Biochemist: The target is a SUI1 domain-containing protein from Euteleosteomorpha, possibly just one domain of it: MQECHQFVFPGQEPLTKKGHLDPIDISVASRGSNKKVTLIKNLELYGLDPTVVSTALQRRVQASAVLQPLPGAKDRVIVQVQGNQIHHVGNLLLDHYKVPRKFIQGLEKAQKGGKKK

The starting design is a 71-residue minibinder: SSAMAAFIAEFLRLVREKVGEDQAEYFSEELEKALASGDPEELRRLFEIMLLNYRGNPEIAAVVRSLLREQ

Computed backbone of the complex, before any changes:
């Protein structure tokens, strides 16, 4: 059975993609100092333009965002947003871009600080 | 090269002035790391990311295109 995935961006043509897709990954990391950043990967696999998403996120959360290289990939990037923004990123993807939740990984890491120790 | 260094300085100056200090600091740190790595592919990829970030600003994009030509 062939799986087909169709994605529609505001102002763009629908994207249809077949096969298995790695989920959009959202995580929080430290940026080498006492800064926390939120990292978003795999937007391109869903036909989302990381530049457009970065701009939308900056306006939504009023925080600095940049695109950075994805290690090991020549044509893919990570969107880096200052602060812990998992909640706002999740809302943007689910509510605005209509990405099905099953294709988004990392949403549960927004609260609790699931760290032991 | 000395031309590349001049364009890097101009890029950082324009980002700081027209965009913001946070983004200028980010790219300053990434440029230092890429230059220290000695890997021309890493540096070229960073220049391409810089262009992707600022292609909507003609003055900044022109400096980044000059960097890509020097590379």
């Amino acid at each position: 059975m062939q799986e087909c995935h169709q994605f529609v961006f505001p102002g763009q043509e629908p994207l249809t993609k077949k096969g298995h897709l790695d989920p959009i990954d959202i995580s929080v990391a430290s940026r080498g100092s006492n800064k926390k950043v939120t990292l978003i990967k795999n937007l391109e696999l869903y036909g989302l333009d990381p530049t457009v998403v970065s701009t939308a996120l900056q306006r939504r959360v009023q925080a600095s965002a940049v695109l950075q290289p994805l290690p090991g990939a020549k044509d893919r990037v990570i969107v880096q947003v200052q602060g812990n923004q998992i909640h706002h990123v999740g809302n943007l993807l689910l509510d605005h871009y209509k990405v099905p939740r099953k294709f988004i990984q990392g949403l549960e890491k927004a609260q609790k600080g699931g760290k032991k120790k | 090269s000395s031309a590349m260094a001049a364009f890097i300085a101009e890029f950082l100056r324009l980002v700081r002035e027209k965009v913001g200090e946070d983004q200028a600091e980010y790219f300053s740190e990434e440029l230092e790391k890429a230059l220290a790595s000695g890997d021309p592919e890493e540096l070229r990829r960073l220049f391409e990311i810089m262009l992707l970030n600022y292609r909507g600003n003609p003055e900044i994009a022109a400096v980044v295109r000059s960097l890509l030509r020097e590379q």

What does the site look like?

Structural biologist: It is mostly strand, including target residues V66, L67, Q68 and P69, the basic R31 and K35, and the polar Q80 and Q82. A target loop adds A73 to R76. All structures and binding effects here are computed, not measured.

Biochemist: Would the binder bind better or worse after Y26T and I49V?

Structural biologist: Better, by prediction, so this becomes the baseline. The starting design has no reliable placement. Now binder V49, in helix 3, rests against target L67, Q68 and P69, while T26, in helix 2, grazes target V66, Q68 and Q80. Smaller side chains may let the helices settle closer, though neither edit is tested alone.

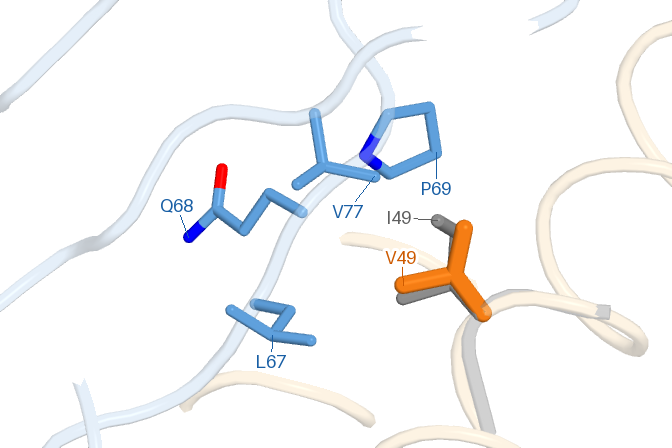
I49V, with the old side chain gray, the new one orange, and target L67, Q68, P69 and V77 blue. Each close-up shows one of several predicted models, with close polar atoms joined by dashes; the text goes by what most predictions agree on, which may be fewer bonds.

Biochemist: Would E25K with L46I compromise the binder's hold?

Structural biologist: Yes, severely, in the prediction. Binder E25 in helix 2 pairs with target K35, and L46 in helix 3 lies against target P69; the variant has no dependable pose. A lysine facing a lysine plausibly turns attraction into repulsion.

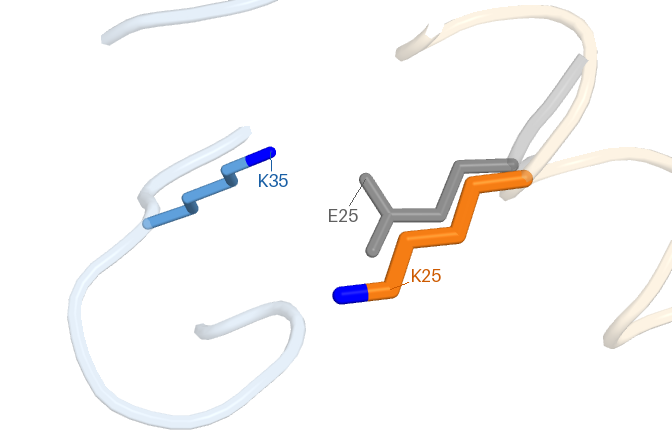
E25K beside target K35, overlaid on the earlier pose.

Biochemist: If I drop the E29Q, V49W, N53I variant, do I miss a better binder?

Structural biologist: No, predicted binding collapses, leaving no clear placement. Binder E29 only brushes target R31, but N53 in helix 3 touches target V66 and L67 and hydrogen-bonds to the latter's backbone. Isoleucine's side chain cannot make that bond, and tryptophan may be too large for valine's place.

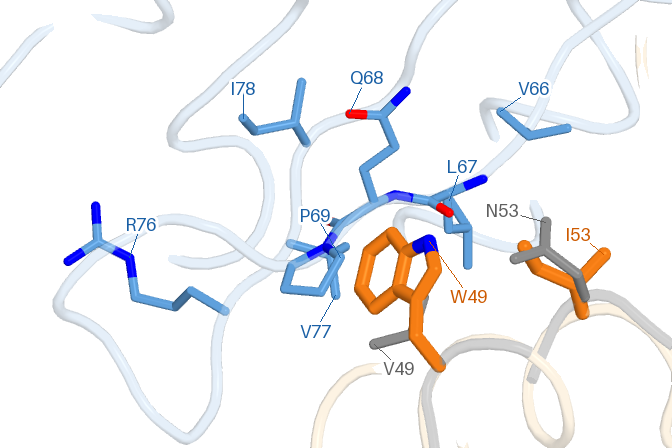
V49W and N53I on the earlier pose, near target V66 to P69 and V77.

Biochemist: Does E41H with L46I bind more tightly or more loosely than the baseline?

Structural biologist: Far more loosely, as modelled, with no settled pose. Binder E41 in helix 3 has no lasting target contact, so suspicion falls on L46I, whose branching near the backbone may fit target P69 poorly. That edit is not isolated, though.

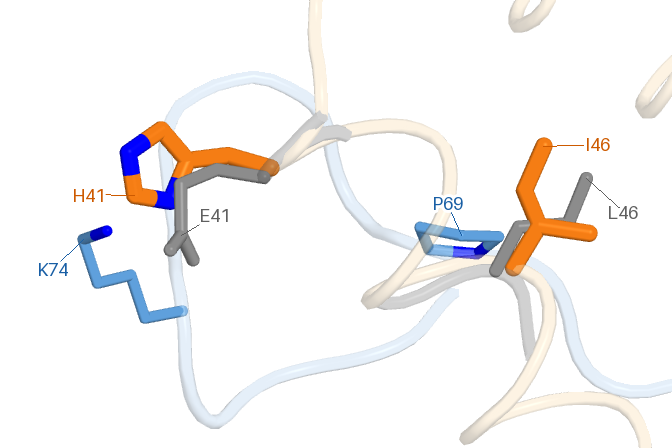
L46I and E41H on the earlier pose, with target P69 and K74.

Biochemist: Better or worse after L46F and Y54H?

Structural biologist: Much worse, the prediction says, and the placement becomes uncertain. Phenylalanine may crowd target P69, where leucine fits. Binder Y54, also in helix 3, only skims target V66, but its replacement could matter too.

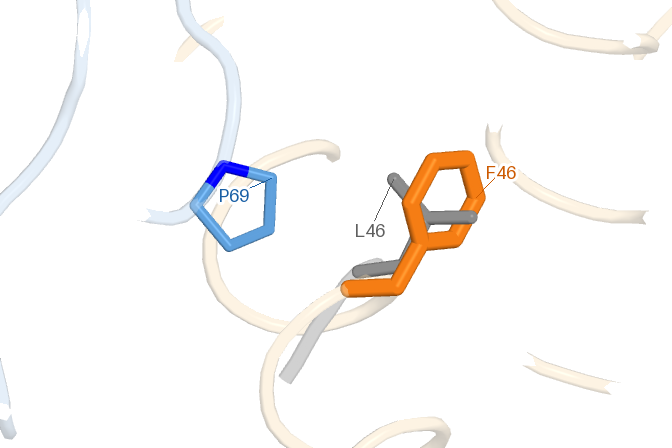
L46F beside target P69.

Biochemist: Would Y54V alone compromise the hold?

Structural biologist: Yes, the computed hold weakens sharply, and no convincing pose remains. Tyrosine's faint contact with target V66 hardly explains that; perhaps the ring supports the binder's own fold. It also warns against blaming L46F alone for the previous step.

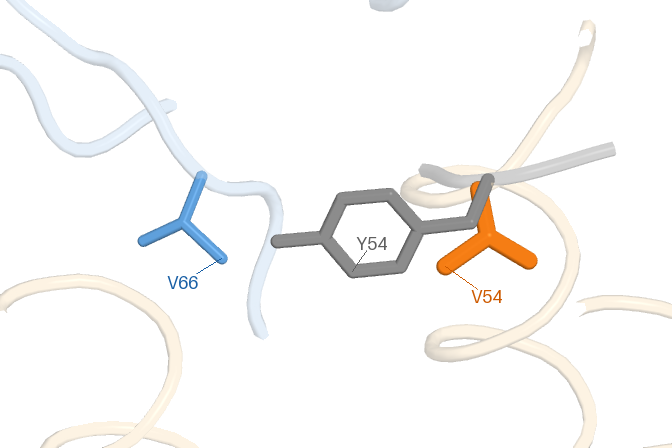
Y54V beside target V66.

Biochemist: Would skipping D22S, E41R and L52A together mean missing a better binder?

Structural biologist: No, expected binding falls steeply, with no reliable docking. Binder D22 in helix 2 forms a salt bridge with target K35 and touches target Q82, while L52 in helix 3 covers target L67. Serine lacks the charge and alanine the reach, so either loss could be responsible.

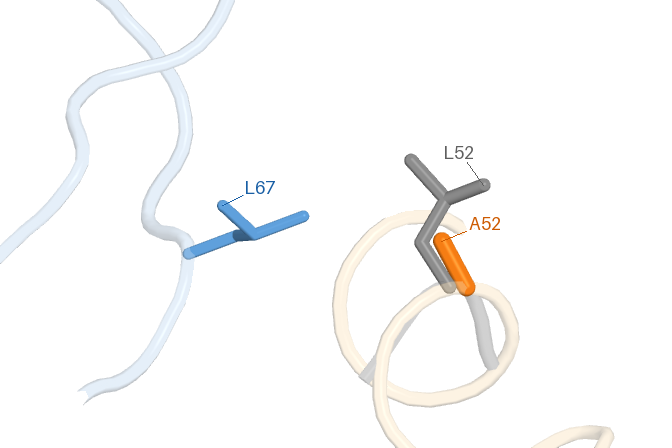
L52A on the earlier pose, with target L67.

Biochemist: Is binding tighter or looser with S2P, V19H and V49I?

Structural biologist: Far looser, by prediction, and the pose is unresolved. Binder S2 and V19, in helix 1, make no persistent target contact. V49I restores the starting residue, suggesting that even one extra carbon is unwelcome against target L67, Q68 and P69.

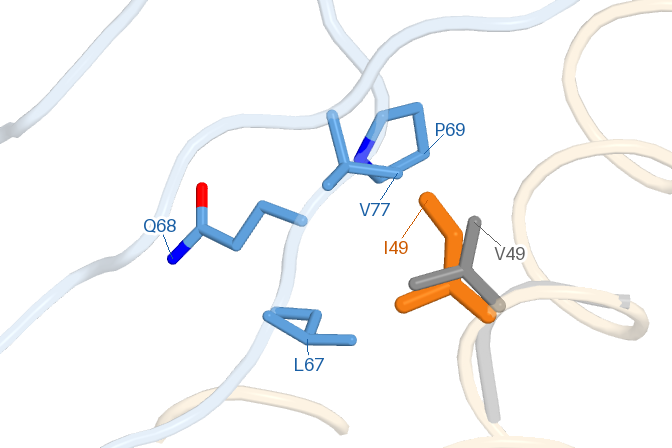
V49I on the earlier pose, with target L67, Q68, P69 and V77.

Biochemist: Would the binder do better or worse after D22N, R45Y and L46Y?

Structural biologist: Worse, as modelled, and it sits differently. Binder N22 loses the aspartate's contacts with target K35 and Q82. In helix 3, R45 grazes target P69 and A73, whereas Y45 meets target R31 and hydrogen-bonds to target Q80. Position 46 moves from target P69 to P71. The new contacts apparently fail to repay the losses.

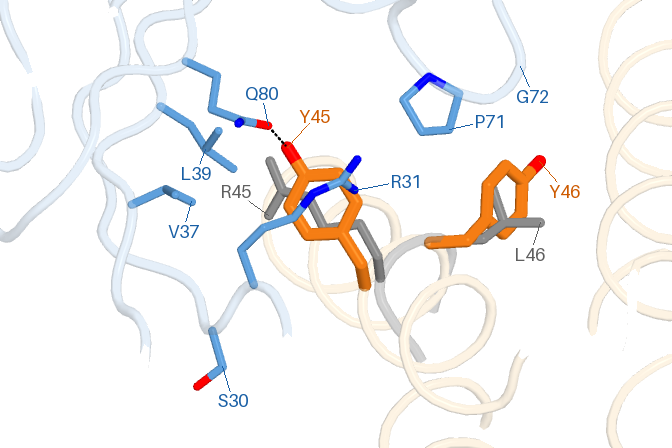
R45Y and L46Y near target R31, P71 and Q80, with the old binder overlaid on the new pose.

Biochemist: Would E25A with V49S weaken the hold?

Structural biologist: Yes, the predicted loss is large, with no trustworthy placement. Alanine cannot pair with target K35, and serine offers little nonpolar surface to target L67 and P69. Being small is probably not enough at binder position 49.

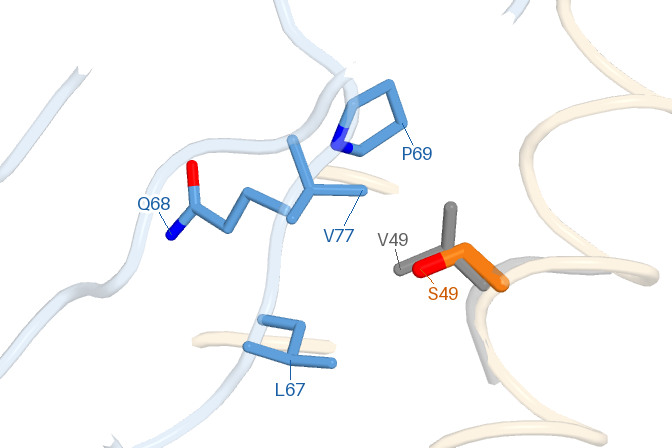
V49S on the earlier pose, with target L67, Q68, P69 and V77.

Biochemist: Suppose I drop D22Y with E25M. Am I losing a better binder?

Structural biologist: No, computed binding is far poorer and no pose stands out. Both binder acids that pair with target K35 become neutral, which probably removes an anchor for helix 2.

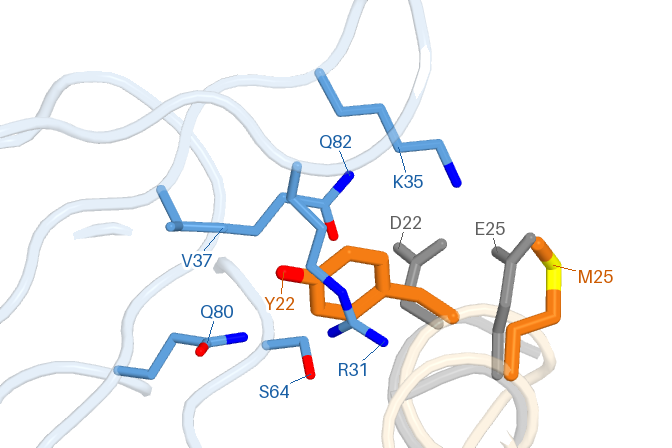
D22Y and E25M on the earlier pose, near target R31, K35, Q80 and Q82.

Biochemist: Does the D22H, E30L, R55N variant bind more tightly or more loosely?

Structural biologist: Much more loosely, in the prediction, without a definite pose. In the baseline, E30 in helix 2 leans on target Q68, and loop residue R55 brushes target T51. Losing binder D22's bridge to target K35 is a plausible cause, since every variant replacing that aspartate fares worse.

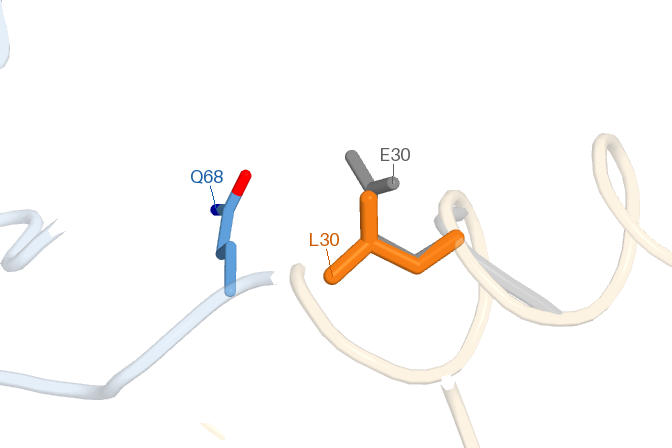
E30L on the earlier pose, with target Q68.

Biochemist: Better or worse after S2P, V19K and E30L?

Structural biologist: Far better, by prediction, and all three enter the baseline. Binder positions 2 and 19 still lack steady target contacts. L30 lies against target Q68 as glutamate does, perhaps without the cost of burying a charge. No single edit can take credit, but E30L now looks an unlikely culprit in the previous step.

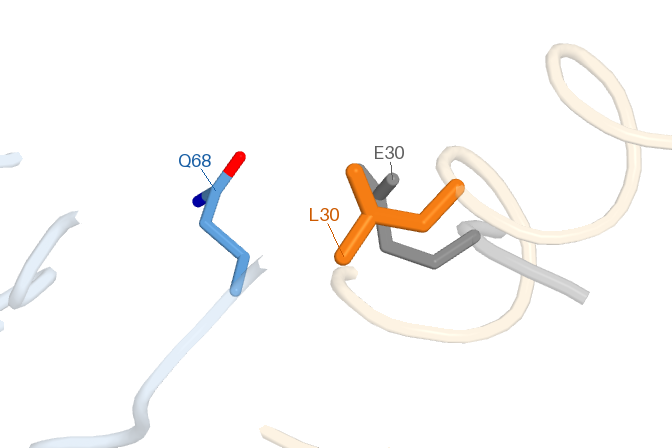
E30L beside target Q68.

Biochemist: Would E29S with L52Q compromise that hold?

Structural biologist: Yes, greatly, as computed. Binder S29 gives up a light touch on target R31. Q52 still meets target L67 and even adds a hydrogen bond to target T51. Presumably that cannot replace leucine's hydrophobic packing, the acid near the arginine, or both.

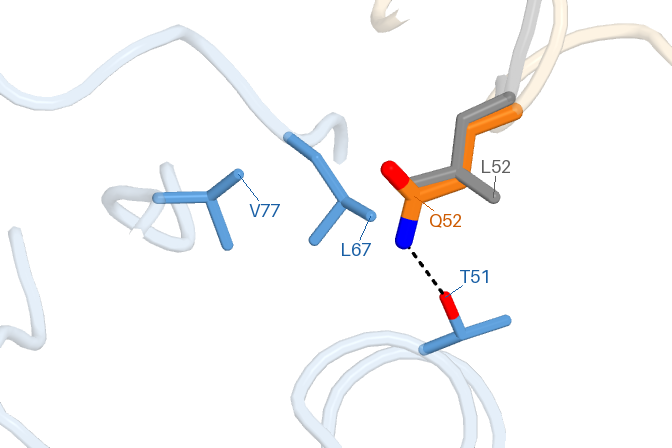
L52Q with target T51, L67 and V77.

Biochemist: Would dropping Q23P mean missing a better binder?

Structural biologist: Yes, it is predicted to bind better and joins the baseline. Binder Q23 hydrogen-bonds to target S64 and rests on target V66, while P23 only grazes both. However, binder E25 gains a salt bridge with target R31. Proline is often tolerated near a helix's start and may adjust how helix 2 sits.

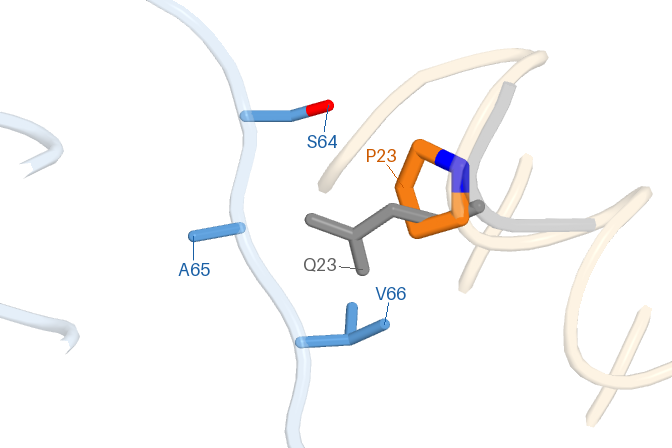
Q23P with target S64, A65 and V66.

Biochemist: Does I8R bind more tightly or more loosely than that baseline?

Structural biologist: Far more loosely, as modelled, with no credible placement. Binder I8 in helix 1 has no regular target contact, so the interface offers no explanation. A charge there may disrupt packing between the binder's helices.

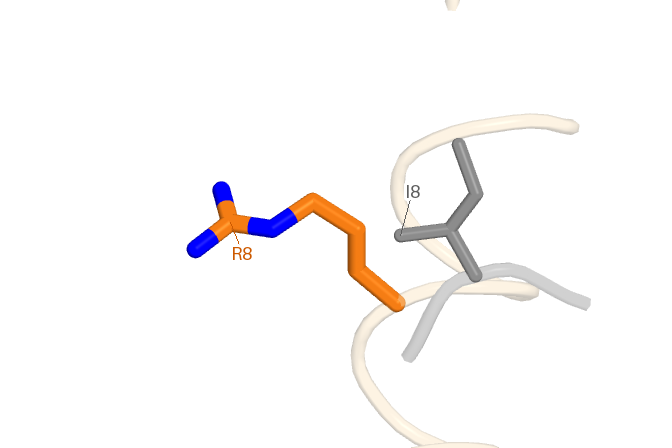
I8R overlaid on the earlier pose.

Biochemist: Which design is best overall?

Structural biologist: The one carrying S2P, V19K, Q23P, Y26T, E30L and I49V, which has a confidently modelled interface and is predicted to bind far better than the start: SPAMAAFIAEFLRLVREKKGEDPAETFSELLEKALASGDPEELRRLFEVMLLNYRGNPEIAAVVRSLLREQ

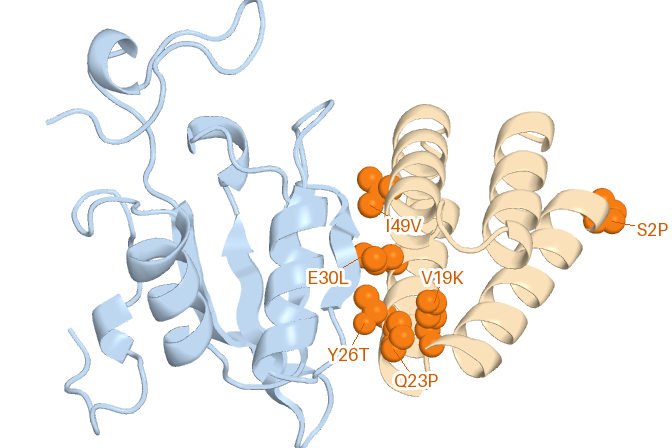
The final complex, with the target pale blue, the binder pale orange and the changed side chains as orange spheres.

Biochemist: So what does this target want from a binder?

Structural biologist: The predictions favor acids on helix 2: D22, E25 and E29, facing target K35 and R31. Alongside them, a small T26 hydrogen-bonds to target Q80, and nonpolar F27 and L30 cover target V66 and Q68.

On helix 3, they favor a compact V49 against target L67, Q68, P69 and V77, flanked by leucines at 46 and 52. Binder N53 bonds to the backbone of target L67, and binder R45 to that of target K74 and R76.

They disfavor removing the acids, making binder position 49 larger or polar, and replacing the flanking leucines, although that evidence comes from combined edits. Single edits argue for keeping binder I8 and Y54, even though they touch the target little or not at all.